# Designing a minibinder against a Caenorhabditis galectin

Target, galectin from Caenorhabditis: MAAPILNPSVPGTFALPFGVRSGLQIAVNGLVKHKKDFVVNLISGGNIALHVNFRFEKQKIVAINAKIDNAWGNEISHANPLHHDQAFDLQIRVYPGYFHITTNGVLLGDFPHRLPFESIQAINLEGKVHINNVQYSQFH

Starting binder: SISDYDNDDDEGKTLEEILEDYQDQLEDLEKLYKNLTDQVTAARKSKENPKLYLKLAIIVLKLIGRKKAKIANVKARIAEAKAQ

Predicted complex (target, then binder):
């Protein structure tokens, strides 16, 4: 499996060194340092194939969506289980029909694909968060 | 595309607090733009295709312009409020 991204800058966008296939797990490991929102996006050209937005400032939710041709689709959401000063992981597992998304063992949602997952080219990290690494693995 | 923090979130905030938020968001967009342009440079040095980074940089540049316009508007509103 490809080498991890170590101590990536935030904000930053980083090319995936491989084509995305079902069975891929992307794990984002970090630390919530502020009561401020942060986002992880999977990028497909000018689109966002998967947007995971950890909100702290207004409502404490995780909002999950996609942005296609500059238009947001229907959002799904879950209560945000993260606290400031907390180490966390975000695990995104690519199943044939959907992303299975968990943080610290809590299921945030199953998000049906709105774009072909093979079209995902990069991961984007934004907001007030410290990211230790991004790791790739195969799950079964 | 880059996350859009463009919720018109005036609820419970003063104009000065809104300005501070917009300025912080602009700083983050500018850091992202630098990250993308640095990756264009790195790709060219490695003789790799920089096309994705260029496309994303153009998108971020548009978002910077929008945020700058919002900042100008809030500053004008602050100046108008102080004049009264």
């Amino acid at each position: 499996m490809a080498a991890p991204i170590l101590n990536p800058s935030v904000p930053g966008t980083f090319a995936l060194p491989f084509g995305v296939r079902s069975g891929l797990q992307i794990a984002v490991n970090g630390l919530v340092k502020h009561k401020k929102d942060f986002v992880v996006n999977l990028i497909s050209g000018g689109n966002i194939a998967l947007h995971v937005n950890f909100r702290f400032e207004k409502q404490k939710i995780v909002a999950i969506n996609a942005k296609i041709d500059n238009a947001w689709g229907n959002e799904i959401s879950h209560a945000n289980p993260l606290h400031h000063d907390q180490a966390f992981d975000l695990q995104i597992r690519v199943y044939p029909g959907y992303f299975h998304i968990t943080t610290n063992g809590v299921l945030l949602g199953d998000f049906p694909h709105r774009l072909p997952f093979e079209s995902i080219q990069a991961i984007n990290l934004e907001g007030k968060v410290h990211i230790n690494n991004v790791q790739y693995s195969q799950f079964h | 595309s880059i996350s859009d923090y463009d919720n018109d979130d005036d609820e419970g905030k003063t104009l000065e607090e809104i300005l501070e938020d917009y300025q912080d968001q602009l700083e983050d967009l500018e850091k992202l733009y630098k990250n993308l342009t640095d990756q264009v440079t790195a790709a060219r040095k490695s003789k790799e295709n920089p096309k994705l980074y260029l496309k994303l940089a153009i998108i971020v540049l548009k978002l910077i312009g929008r945020k700058k316009a919002k900042i100008a508007n809030v500053k004008a509103r602050i100046a108008e409020a102080k004049a009264q």

All structures and changes in binding described here were computed, and none was checked by experiment.

1. With D9F/E11K, predicted binding was reduced. Binder D9, in helix 1, had rested against target K58, while loop residue E11 had no steady partner. The candidate could not be placed reliably. Removing two acids near a lysine may have cost favorable electrostatics, and the starting design remained the baseline.

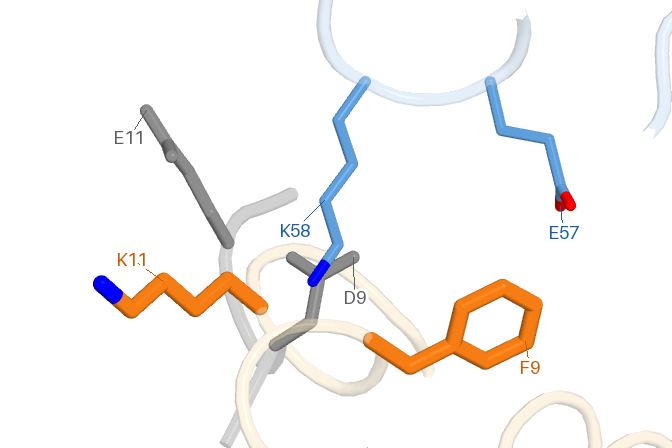
D9F/E11K near target E57 and K58, with old side chains in gray, new ones in orange and target residues in blue. Throughout, dashed lines are the polar contacts of just the one model drawn; a bond that most other predictions lack is treated as absent in the text.

2. I2Q/I59M was predicted to be very harmful and was dropped. Binder I2, in helix 1, had only grazed target residues including N124 and E126, and I59, in helix 3, had brushed target G46. Such light contacts did not explain why the binding mode became uncertain.

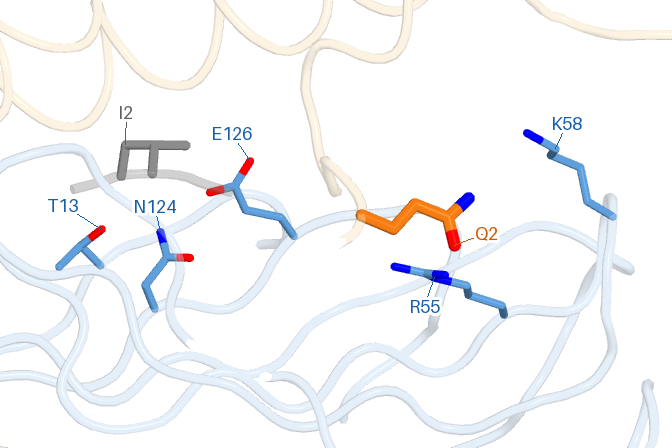
I2Q laid onto the earlier pose, near target T13, R55, K58, N124 and E126.

3. D28Y/L56I sharply reduced predicted binding and was rejected. Binder D28, in helix 2, had formed a salt bridge with target K128, and L56, in helix 3, had packed against target I43. No dependable pose emerged. Tyrosine lacks the acid's charge and isoleucine branches closer to the backbone than leucine, so either edit could have been responsible.

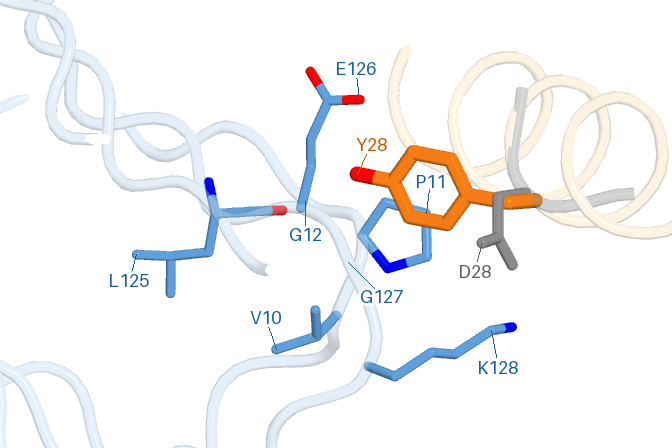
D28Y laid onto the earlier pose, near target P11, G12, E126 and K128.

4. Y5M/K55M left predicted binding essentially unchanged and was not kept. In helix 1, binder M5 reached target D37, F38 and V39, where tyrosine had made no steady contact. In helix 3, M55 lay against target G45 as lysine had, suggesting that this contact needed the hydrocarbon chain more than the charge.

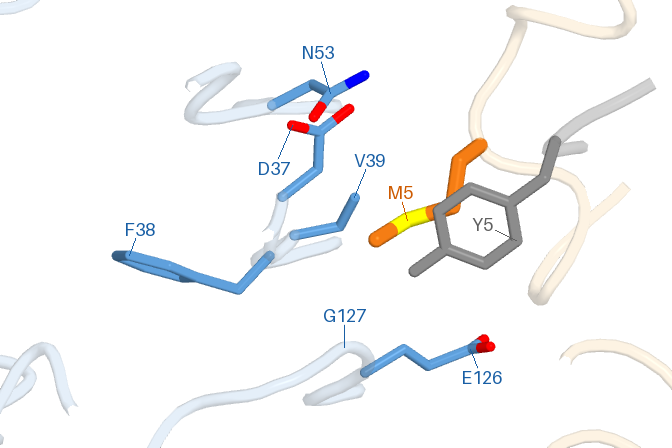
Y5M beside target D37, F38 and V39.

5. For N35H/L52N, predicted binding was greatly reduced, and the baseline stood. Binder N35, in helix 2, had covered target G12 and hydrogen-bonded to the T13 backbone, while L52, in helix 3, had packed against target G45 and Q121. The candidate had no convincing placement, perhaps because a ring fitted poorly at 35 or a short amide packed poorly at 52.

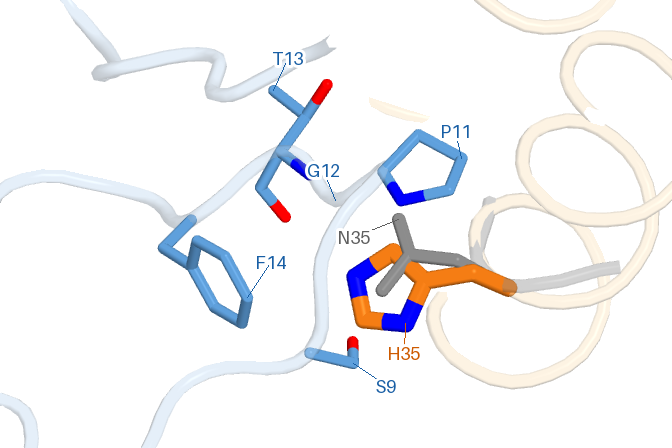
N35H laid onto the earlier pose, near target P11, G12, T13 and F14.

6. N35Q/Q39A was predicted to be strongly harmful and was discarded. Both binder amides, in helix 2, had hydrogen-bonded to the backbone of target T13. Glutamine retains an amide, but an alanine side chain cannot form such a bond, which may explain why the pose became unreliable.

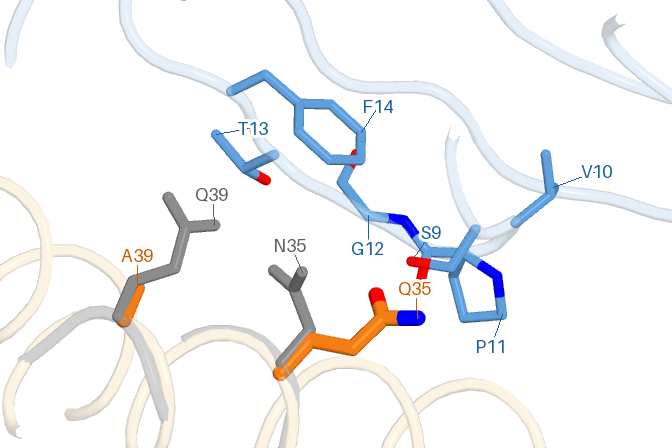
N35Q/Q39A laid onto the earlier pose, near target G12, T13 and F14.

7. D9L/N35Q improved predicted binding and became the baseline. Binder Q35 preserved the packing on target G12 and the bond to the T13 backbone, casting suspicion on Q39A in candidate 6. Binder L9 only skimmed target K58, and binder K13 came close to that like charge. The contacts did not account for the gain.

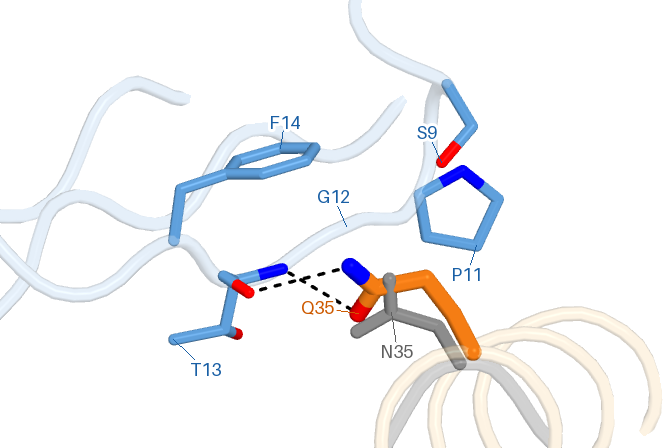
N35Q beside target P11, G12, T13 and F14.

8. L9F/Q25K was predicted to be helpful and was carried forward. Binder F9 packed against target K58, plausibly because a broad ring suits lysine's hydrocarbon stem. Binder K25, in helix 2, had no steady partner, like the glutamine before it. Binder K13 moved away from K58 and L52 regained target G45, although binder Y5 lost contacts with target W72 and E75.

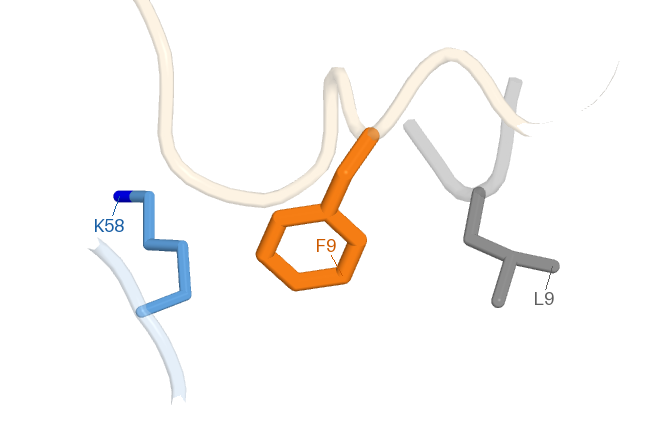
L9F beside target K58.

9. Predicted binding was much reduced by L32I/L36M, which was set aside. In helix 2, binder L32 had packed against target P11 and G12, and L36 had grazed target T13. The candidate could not be positioned with confidence. Isoleucine's different branching may have spoiled a close fit, although neither edit was tested alone.

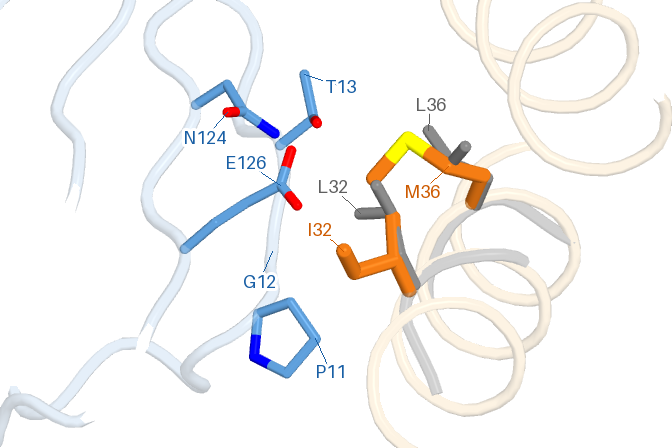
L32I/L36M laid onto the earlier pose, near target P11, G12, T13, N124 and E126.

10. I2V/K31N was predicted to be harmful and was not adopted. Binder I2 had packed against target N124 and made a backbone hydrogen bond with E126, but valine held neither. In helix 2, binder N31 scarcely reached target P11, against which lysine had rested. Both replacements were probably too short. The pose shifted, adding some packing but breaking the salt bridges from binder D24 and D28 to target K128.

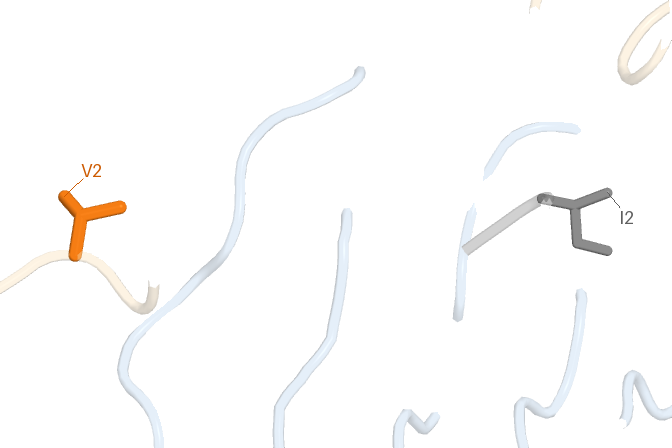
I2V with the old binder laid onto the new pose, and no target residue close enough to be drawn.

11. I2Y/K31R reduced predicted binding severely, leaving the baseline in place. Larger side chains now occupied the binder positions facing target N124, E126 and P11, and no trustworthy pose was found. Together with candidate 10, this suggested that at least one of these sites was sensitive to size or shape.

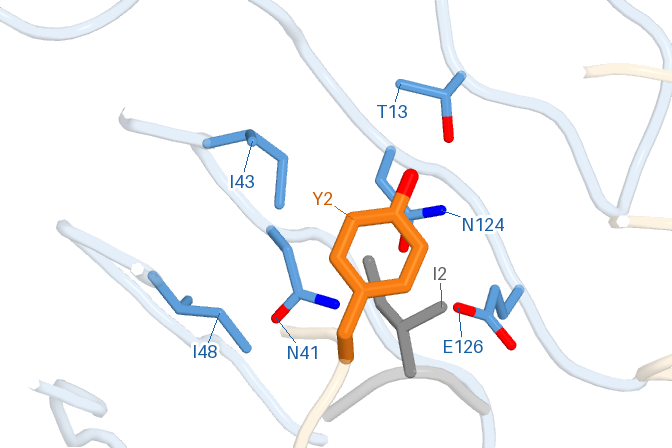
I2Y laid onto the earlier pose, near target T13, I43, N124 and E126.

12. With E11K/L36Y, predicted binding was improved, and both edits were kept. Binder Y36 packed against target T13 and hydrogen-bonded to it, a pairing that leucine could not offer and a plausible source of the gain. Binder K11 came within light touch of target K58 and Q59. Elsewhere, binder E20 gained a salt bridge to target K36, while binder F9, D28 and Q39 lost their respective contacts with target K58, K128 and T13. The baseline now carried both edits of candidate 1, so their effect apparently depended on context.

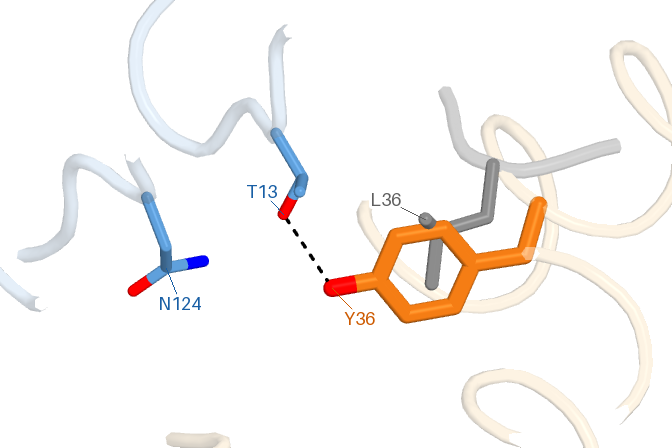
L36Y beside target T13 and N124.

13. E17Q/L56M was predicted to be very harmful and went no further. Binder E17, in helix 2, had lightly touched target K58, and L56 had grazed target T13, I43 and G45. The binding mode became uncertain. Lost charge attraction was one possible cause, and a preference for leucine at 56, also replaced in candidate 3, was another.

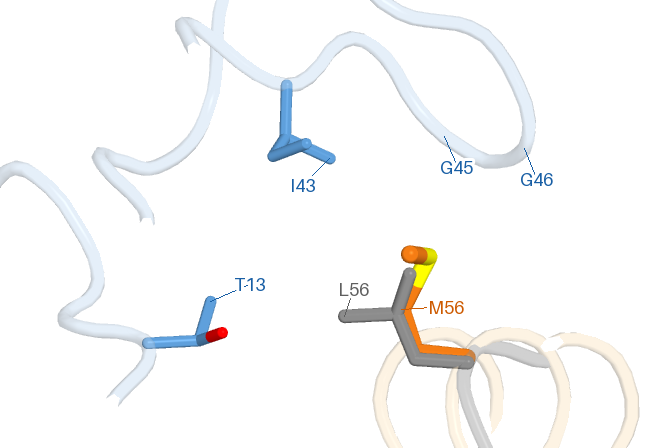
L56M laid onto the earlier pose, near target T13, I43, G45 and G46.

14. S3A/K55D reduced predicted binding and was rejected. In helix 1, binder S3 had rested against target W72, whereas alanine only brushed target E126. Binder D55 lost the packing that lysine had made on target G45 and G46. Since methionine had preserved the G45 contact in candidate 4, position 55 seemed to need a long chain.

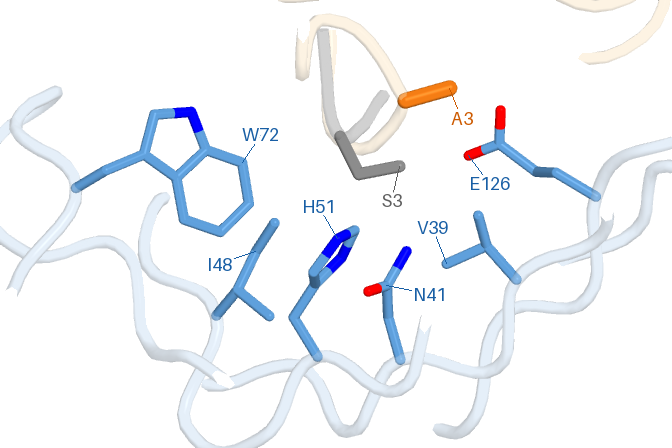
S3A near target H51, W72 and E126.

15. S1N/I2Q was predicted to be helpful and gave a new baseline. The pose shifted, and both N-terminal binder residues left target E126. Binder N1 merely grazed target E75, but Q2 hydrogen-bonded to target H51 and R55, packed against W72 and made a backbone hydrogen bond with E75. An amide can both donate and accept hydrogen bonds, which probably suited this polar pocket. Binder Y5 settled against target K58 and Q59, and F9 against target E57, while the salt bridge to target K36 was lost. I2Q had fared very differently in candidate 2, with another partner edit and an earlier baseline.

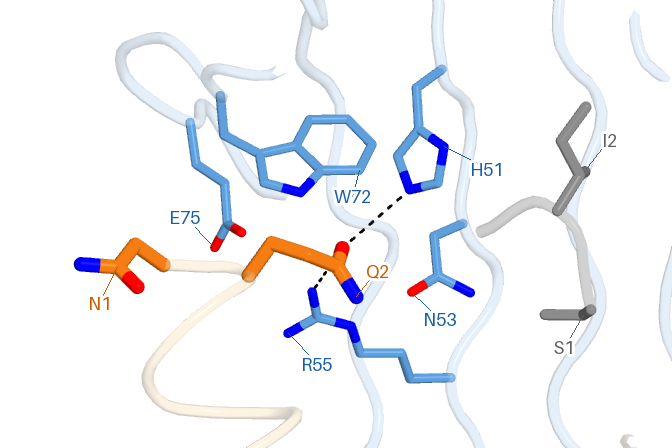
S1N/I2Q with the old binder laid onto the new pose, near target H51, N53, R55, W72 and E75.

16. Under I18Q/I59M, predicted binding was reduced, so neither edit was retained. Binder position 18, in helix 2, had no steady target contact before or after, and M59 packed against target G46 as isoleucine had. However, the pose shifted and binder Q2 lost its bonds to target H51, R55 and E75, which new salt bridges apparently did not offset. Isoleucine at 18 may have supported the binder's own fold.

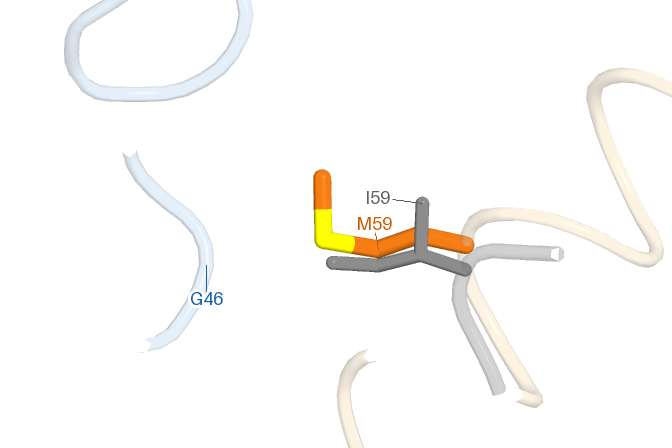
I59M beside target G46.

17. D8N/I59M was predicted to be harmless, but offered no clear gain and was not kept. In helix 1, binder N8 gave up the aspartate's faint contact with target K58, while binder F9 gained a backbone hydrogen bond to that lysine. Binder M59 again lay against target G46. Its tolerance here pointed to I18Q as the likelier problem in candidate 16.

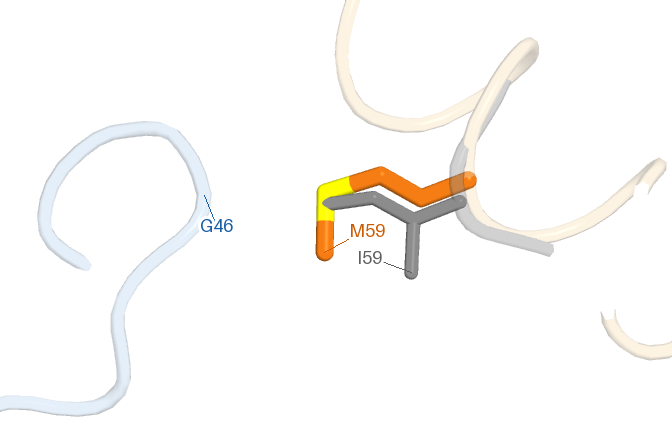
I59M beside target G46.

The best design was candidate 15, whose predicted binding was greatly improved over the start, with a confidently modelled interface. It carried S1N/I2Q/D9F/E11K/Q25K/N35Q/L36Y.

Final binder: NQSDYDNDFDKGKTLEEILEDYQDKLEDLEKLYKQYTDQVTAARKSKENPKLYLKLAIIVLKLIGRKKAKIANVKARIAEAKAQ

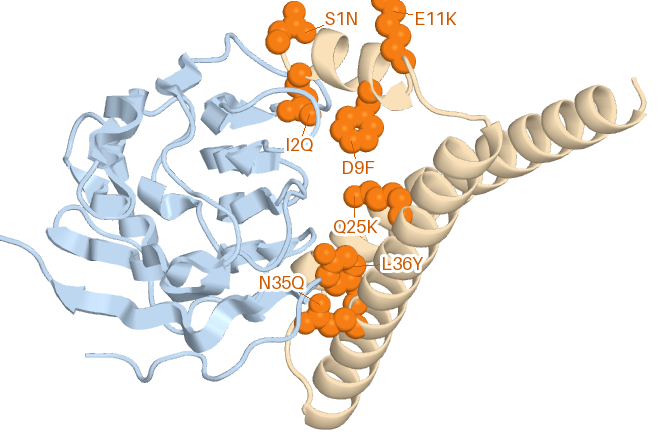
The final complex, with the target in pale blue, the binder in pale orange and side chains that differ from the start as orange spheres.

The predictions favored a binder that engaged three areas of this galectin. Helix 1 offered an amide at position 2 to target H51, R55, W72 and E75, with aromatic residues at 5 and 9 against the target's E57 to Q59 loop. Helix 2 covered target P11 to T13 with lysine at 31, leucine at 32, an amide at 35 and tyrosine at 36, while binder K25 formed a salt bridge with target E126. Helix 3 laid hydrocarbon against target G45 and G46 through leucine at 52 and either the original residues or methionine at 55 and 59.

The predictions disfavored candidates with short polar side chains at binder positions 31, 52 or 55, alanine at 39, glutamine at 18, or replacements for L32 and L56. Because every edit came in a pair, these preferences were inferences, and some edits that accompanied a loss on one baseline accompanied a gain on another.